An exposed β-strand edge poses a particular chemical problem: its backbone offers hydrogen bonds to almost any strand, so specific recognition has to come from the side chains around it. The Roadblock/LAMTOR2 domain-containing protein from a hydrothermal vent metagenome presents such an edge, flanked by a helix and a loop rich in aliphatic residues.

Target sequence: MDFEDILEELVSGAPDAQAATLMGMDGIPLACFSAGGVDGDIESIGVEYGKILGEIVKASEVLRLGGLVEVTLDLEDVVVLMRPVTPEYFLALLLKDTAMTGKARFVMRGSVIKAHRQITE

Starting design, a 70-residue minibinder: MKIVVELLVKDMEYVLKRFGKTEDDVIAYNDGLEFELKEPVNIGGYEVKVSFEKDKDDDELFLFLEADFN

Folding the sequences together gives this model.
């Protein structure tokens, strides 16, 4: 299963999902998938908020609080879920509505495992 | 914009100490599986809500930091 197949499965399986990206913390995408009409938006969001994610990871290490699991951005019309996959890569998922985020997070955890395996094999 | 950061942590007392707090400043819920700091903490001028969740089936403890940014 290649990266785009993993993202397509994620977007198809997560309620209200519009798009997903697997991206480097440096802003270089490995893959993107959109459920129609939201192509460049998830990539641009990933680049901008990936920097924030990287700073949060660094801060958590310096302060010795713990290991980062997930960052949620609750924006006006959308929610973005971001999970580190490796120290260098993260997975981001764009949701249109927040009503079903529990199921979306469940599906996303599975996709992180698949992406991690694909990156490290 | 609201940001929620979830971290896997080892020790609630250690984390509370980093915020100048003790377990006396915490309210427990859900049969002792959920914990909430009574008052938000101020970090860099932002009000941050602090809570923890304990996984019933293993010893994993999760920290949630929630902030609202304008």
């Amino acid at each position: 299963m290649d990266f785009e197949d993993i993202l397509e499965e994620l977007v198809s399986g997560a309620p209200d999902a519009q798009a997903a990206t697997l991206m480097g913390m440096d802003g270089i995408p490995l893959a993107c998938f959109s459920a129609g009409g939201v192509d460049g938006d998830i990539e641009s969001i990933g680049v901008e908020y990936g920097k924030i994610l990287g700073e949060i990871v660094k801060a958590s290490e310096v302060l010795r609080l713990g290991g980062l699991v997930e960052v949620t951005l609750d924006l006006e019309d959308v929610v973005v879920l971001m999970r580190p996959v490796t120290p260098e890569y993260f997975l981001a998922l764009l949701l249109k509505d927040t009503a079903m985020t529990g199921k979306a997070r469940f599906v996303m955890r599975g996709s992180v495992i698949k992406a991690h395996r694909q990156i490290t094999e | 914009m609201k940001i929620v950061v979830e971290l896997l942590v080892k020790d609630m007392e250690y984390v509370l100490k980093r915020f100048g707090k003790t377990e006396d400043d915490v309210i427990a819920y859900n049969d002792g599986l959920e914990f909430e700091l009574k008052e938000p903490v101020n970090i860099g001028g932002y009000e941050v809500k602090v809570s923890f969740e304990k996984d019933k089936d293993d010893d994993e403890l999760f920290l949630f930091l929630e902030a609202d940014f304008n």

Every structure and binding effect described here is predicted by computation rather than measured.

The binder's first strand pairs with the edge, its K2, V4, E6 and L8 making backbone hydrogen bonds along the target from D74 to G67. Between them, binder I3 rests on target L73, V5 on I56 and V71, and L7 on G67 and L68. From the binder's helix, R18 reaches target L63 and L65. Each mutant is made from the running best, initially this design.

## Mutant 1: position 6

With E to T at position 6, the predicted interaction is undisturbed. Threonine keeps the backbone bonds to target V69 and E70, removes a negative charge near E70 and packs against that residue. Relieving the like-charge pairing brings no evident benefit, and the substitution is not kept.

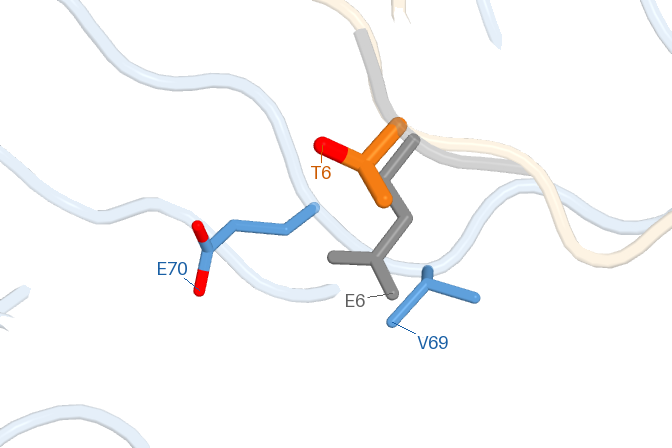
E to T at position 6 beside target V69 and E70, with the old side chain gray, the new one orange and target residues blue. Throughout, dashed lines are the polar contacts of just the one model drawn; the text counts only contacts that most of the models share.

## Mutant 2: positions 2 and 14

K to N at position 2 and Y to D at position 14 make no appreciable difference to modelled complex formation. Asparagine keeps the backbone bond to target D74 but loses lysine's packing there, while aspartate gives up a glancing contact with target L63 and R64. Binder E6 gains packing on target E70. The lost contacts seem to matter little to the starting design, which stays.

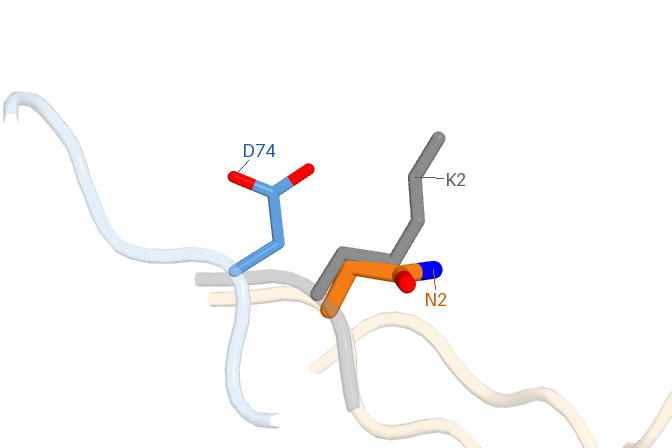
K to N at position 2, next to target D74.

## Mutant 3: positions 4 and 6

The mutant with V to I at position 4 and E to Y at position 6 is predicted to bind less strongly than the running best. Both positions retain their backbone bonds, and tyrosine adds packing on target E70, but binder F62 loses contact with target V69. This pair alone cannot show which substitution is responsible.

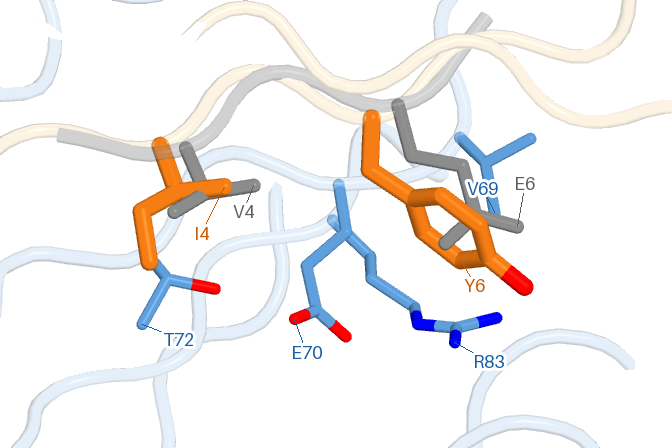
V to I at position 4 and E to Y at position 6, with target V69, E70, T72 and R83.

## Mutant 4: position 6

Due to E to Y at position 6 alone, the computed interaction is severely undermined. Binder F62 again parts from target V69, although the backbone bonds persist. Since threonine is tolerated here, the likely difficulty is the ring's bulk rather than the loss of charge.

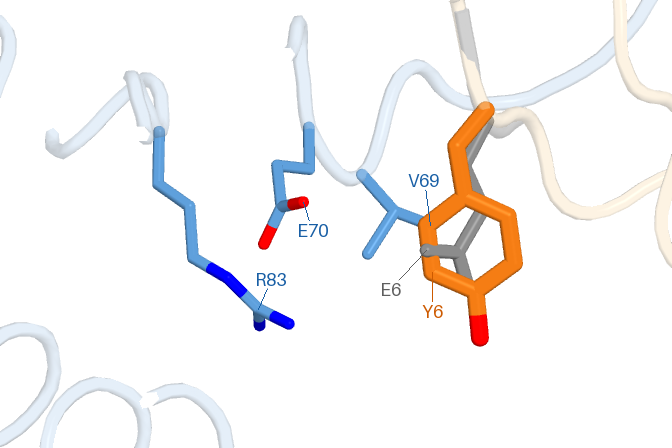
E to Y at position 6, near target V69, E70 and R83.

## Mutant 5: position 7

L to Y at position 7 brings a gain in predicted complex formation. Tyrosine preserves leucine's contacts with target G67 and L68, extends them to G66 and S60, and hydrogen-bonds to S60. A ring tipped with a hydroxyl plausibly suits this site, lying against exposed glycine backbone while reaching a serine.

Elsewhere, binder Y14 gains a hydrogen bond to the backbone of target R64, binder M1 meets target L73, and binder L63 meets target L65. This mutant becomes the running best.

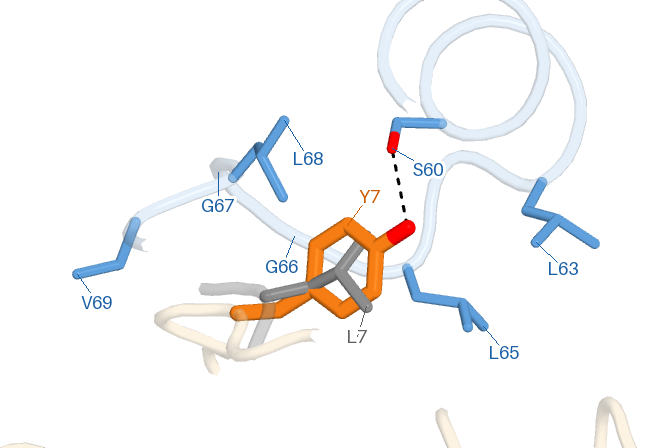
L to Y at position 7, among target S60, G66, G67 and L68.

## Mutant 6: positions 7 and 59

Carrying Y to L at position 7 and D to G at position 59, this mutant is expected to bind less strongly than the running best. Leucine touches target G66, G67 and L68 but loses S60, and binder M1 leaves target L73. Position 59 has no stable target contact in either form. The result fits a role for the tyrosine, though glycine may add its own cost.

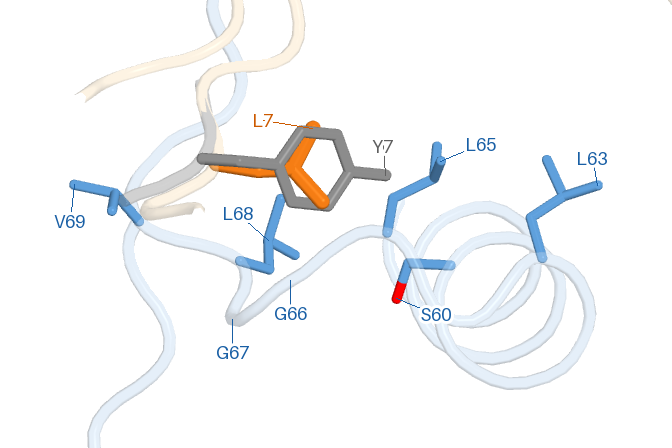
Y to L at position 7, with target S60, G66, G67 and L68.

## Mutant 7: positions 7 and 18

With Y to H at position 7 and R to Y at position 18, the modelled interaction is greatly weakened. Histidine still hydrogen-bonds to target S60 but no longer packs against it or G66. In the running best, R18 donates a hydrogen bond to the backbone of target L63; tyrosine supplies only packing. Binder Y14 also loses its bond to target R64, and M1 its contact with target L73. Either substitution could contribute.

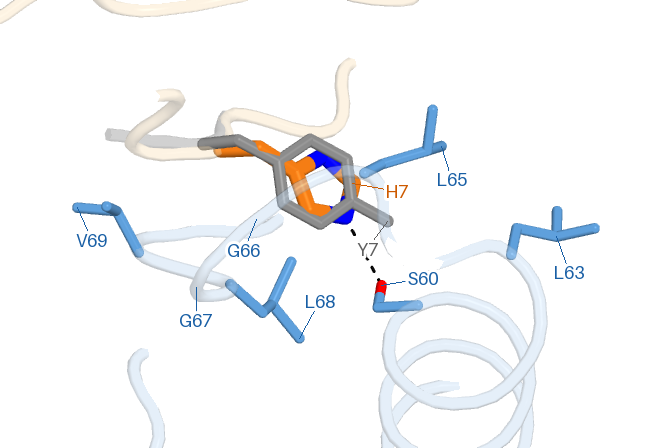
Y to H at position 7, facing target S60, G66, G67 and L68.

## Mutant 8: positions 6 and 18

The predicted consequence of E to Y at position 6 with R to F at position 18 is a large loss in complex formation. Tyrosine gains a hydrogen bond to target R83, but phenylalanine, lying against target L63 and L65, cannot replace arginine's bond to the backbone. Binder Y14 and M1 again lose their links to target R64 and L73. Because Y6 is damaging on its own, the share due to F18 is uncertain.

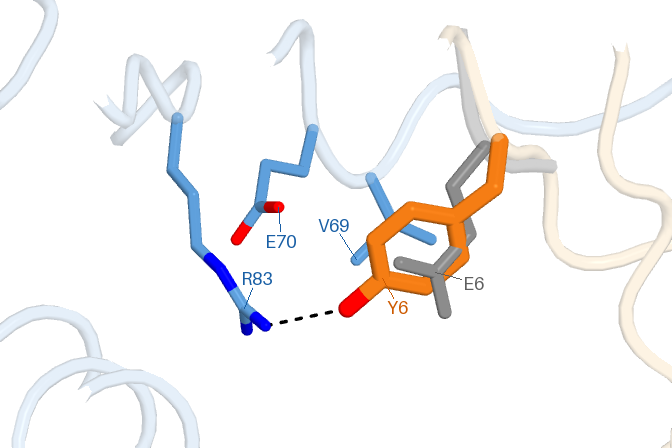
E to Y at position 6, alongside target V69, E70 and R83.

## Mutant 9: position 5

Assessed for binding, the mutant with V to I at position 5 is predicted to match the running best. Both side chains contact target I56 and V71. This hydrophobic patch appears to accept an extra carbon without rewarding it, and valine stays.

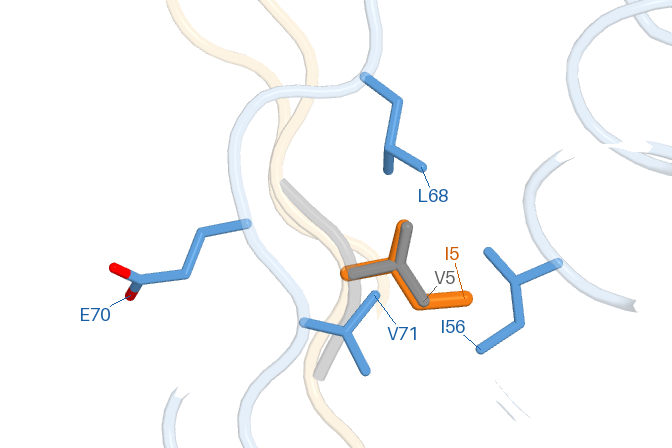
V to I at position 5, with target I56, L68, E70 and V71.

## Mutant 10: position 3

Due to I to R at position 3, the predicted interaction is severely undermined. Isoleucine rests against target L73, whereas the arginine mutant cannot be placed reliably on the target, so its contacts are unknown. A reasonable inference is that a long, charged side chain is costly in this nonpolar setting.

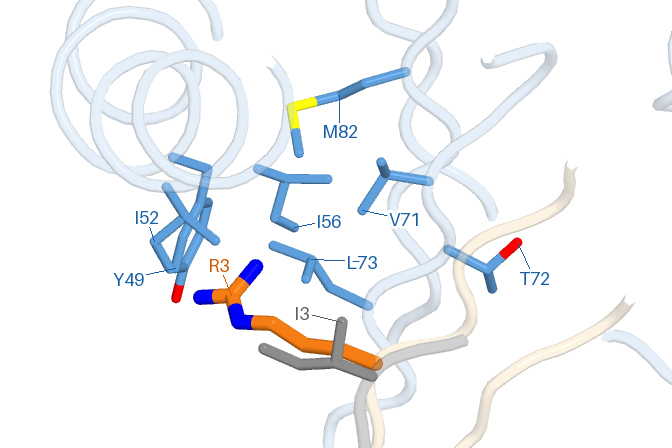
I to R at position 3, laid onto the earlier design's pose near target Y49, I52, I56, V71 and L73.

## Mutant 11: position 8

L to N at position 8 leaves computed complex formation essentially unchanged. The hydrogen bond to target G67 belongs to the backbone and survives, which probably explains the indifference to side-chain polarity. Leucine is retained.

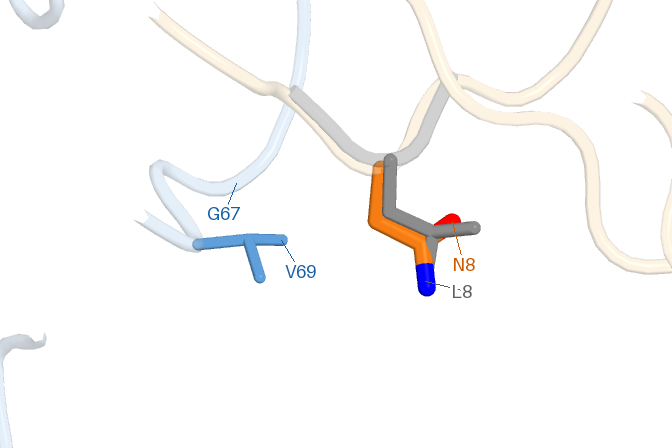
L to N at position 8, beside target G67 and V69.

## Mutant 12: positions 4 and 66

The mutant with V to T at position 4 and E to H at position 66 is predicted to bind more strongly than the running best. Threonine makes the same backbone pairing with target T72 as valine, position 66 has no lasting target contact before or after, and binder M1 loses its packing on target L73.

These contacts do not explain the gain. Threonine is a polar residue well suited to strands, and removing a glutamate might help against an acidic target, but neither substitution is tested alone. Both are carried forward.

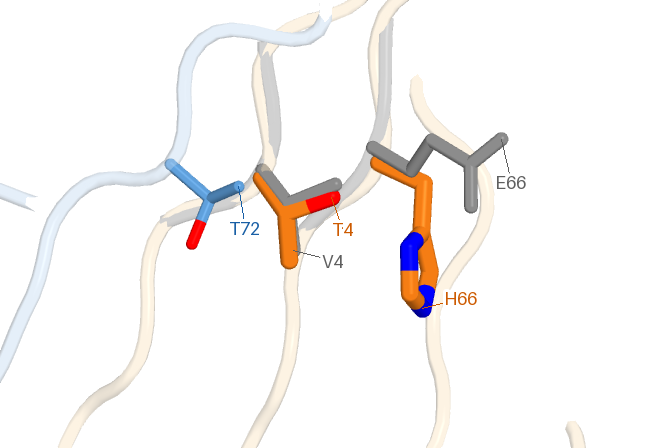
V to T at position 4 and E to H at position 66, with target T72.

## Mutant 13: positions 8 and 10

With L to N at position 8 and K to P at position 10, the modelled interaction is undermined. The backbone bond to target G67 holds, and proline grazes target L65 where lysine has no regular contact. Binder Y7 and Y14 gain packing on L65, and M1 on target Y49, but binder V5 leaves target I56. As N8 alone is neutral in the preceding design, suspicion falls on proline, which may constrain the loop after the pairing strand.

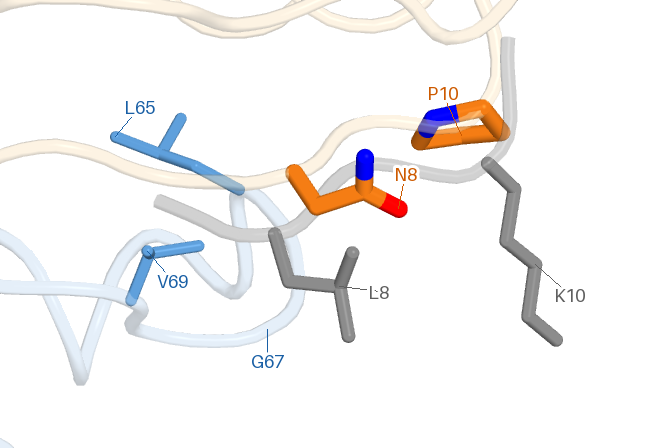
L to N at position 8 and K to P at position 10, near target L65, G67 and V69.

## Mutant 14: positions 10 and 14

K to P at position 10 with Y to H at position 14 brings a loss in predicted complex formation. Histidine keeps the bond to the backbone of target R64. Both it and binder Y7 now lie against target L65, which proline only brushes. The contacts offer no clear cause, though proline again accompanies a decline.

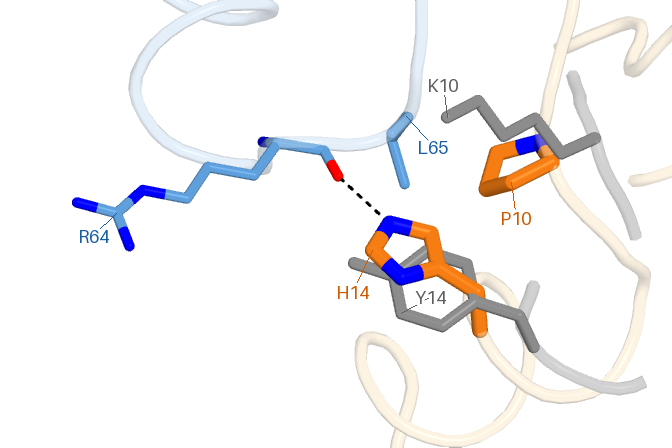
K to P at position 10 and Y to H at position 14, with target R64 and L65.

## Mutant 15: position 18

The mutant with R to K at position 18 is expected to bind about as strongly as the running best. Arginine here hydrogen-bonds to the backbone of target L63 and R64; lysine keeps the bond to L63 and the packing on target L65. A long, cationic donor seems sufficient, but arginine stays.

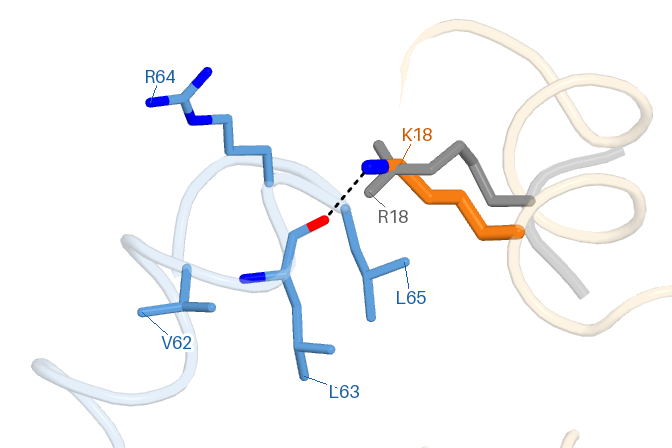
R to K at position 18, beside target V62, L63, R64 and L65.

## Mutant 16: position 18

Due to R to L at position 18, the computed interaction is greatly weakened. Leucine touches target L63 and L65, but its side chain cannot donate hydrogen bonds. Binder Y14 shifts its bond from the backbone of target R64 to that of L63, while binder E6 and Y7 lose packing on target E70 and G66, respectively. Set beside lysine, this suggests that the carbonyls at the end of the target's helix favor a positive donor over hydrocarbon alone.

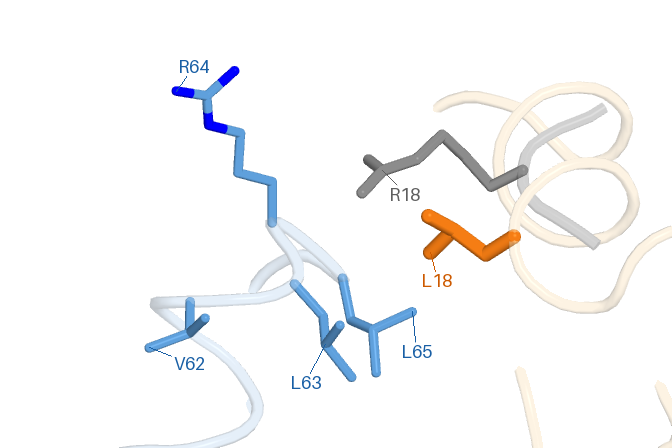
R to L at position 18, beside target V62, L63, R64 and L65.

## Mutant 17: position 29

Y to L at position 29 has no appreciable consequence for predicted complex formation. This position in the binder's second strand makes no persistent target contact with either residue, and tyrosine remains.

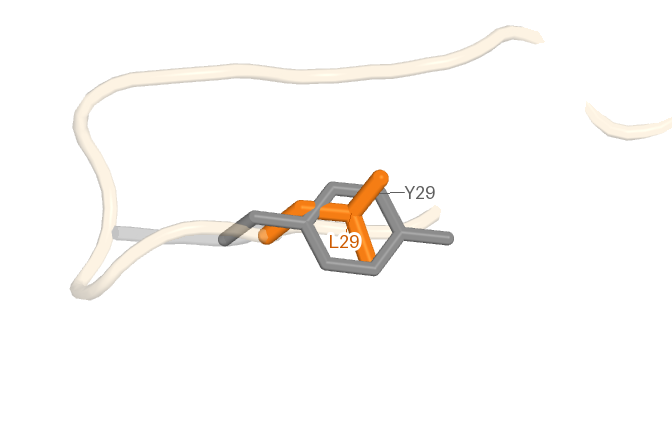
Y to L at position 29, with no target residue near enough to be drawn.

## Mutant 18: positions 8 and 14

Bearing L to N at position 8 and Y to H at position 14, this mutant is modelled to bind less strongly than the running best. Asparagine preserves the pairing with target G67, but histidine only skims target R64, without tyrosine's hydrogen bond. Binder I43 also loses contact with target L63. Given the earlier tolerance of N8, the shorter histidine is the likelier cause.

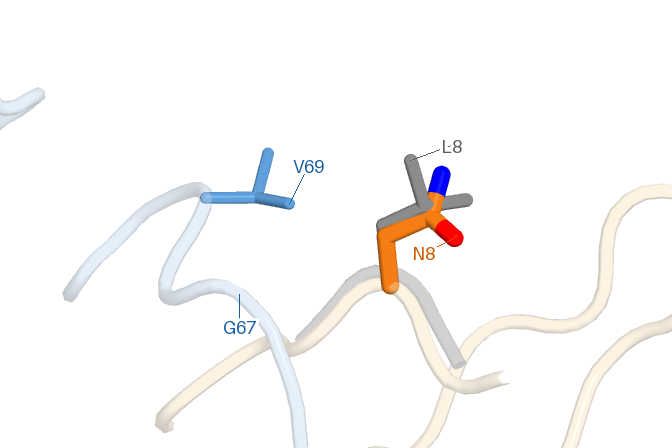
L to N at position 8, with target G67 and V69.

## Mutant 19: position 63

With L to V at position 63 of the binder, the predicted interaction is undisturbed. Valine scarcely reaches target L65, but binder Y7 and V9 now pack there, perhaps compensating, and binder R18 adds a bond to the backbone of target V62. The substitution is not kept.

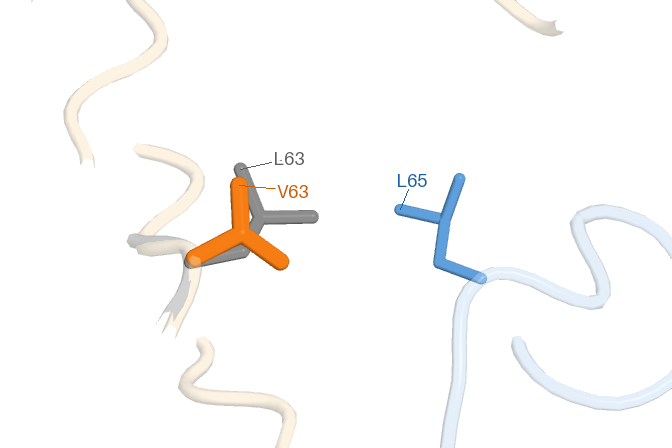
L to V at binder position 63, next to target L65.

## The final design

The best design overall is mutant 12, which carries V to T at position 4, L to Y at position 7 and E to H at position 66. Its predicted binding is far better than that of the start, and its interface is modelled with confidence.

Final sequence: MKITVEYLVKDMEYVLKRFGKTEDDVIAYNDGLEFELKEPVNIGGYEVKVSFEKDKDDDELFLFLHADFN

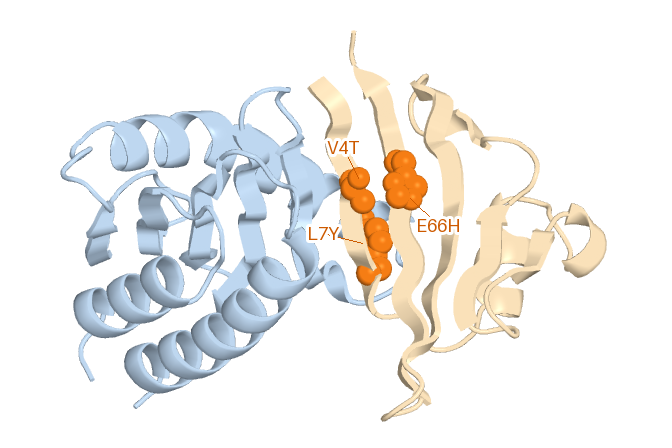
The whole final complex, with the target pale blue, the binder pale orange and side chains that differ from the start as orange spheres.

The predictions favor a binder strand that pairs with the target's edge through the backbone at positions 2, 4, 6 and 8. These positions accept several small or polar side chains, and T4 is favored jointly with H66 for reasons the contacts leave open. The intervening positions supply the fit: isoleucine at 3 against target L73, valine or isoleucine at 5 against target I56 and V71, and tyrosine at 7 to cover the target's glycines and reach S60.

On the binder's helix, the predictions favor arginine or lysine at 18 to meet the target's backbone around L63. They also appear to prefer tyrosine at 14 once it bonds to target R64, while binder F19, I43 and L63 provide nonpolar packing around target L63 and L65. They argue against arginine at 3, tyrosine at 6, a hydrophobic replacement at 18 and, less certainly, proline at 10 or histidine at 14.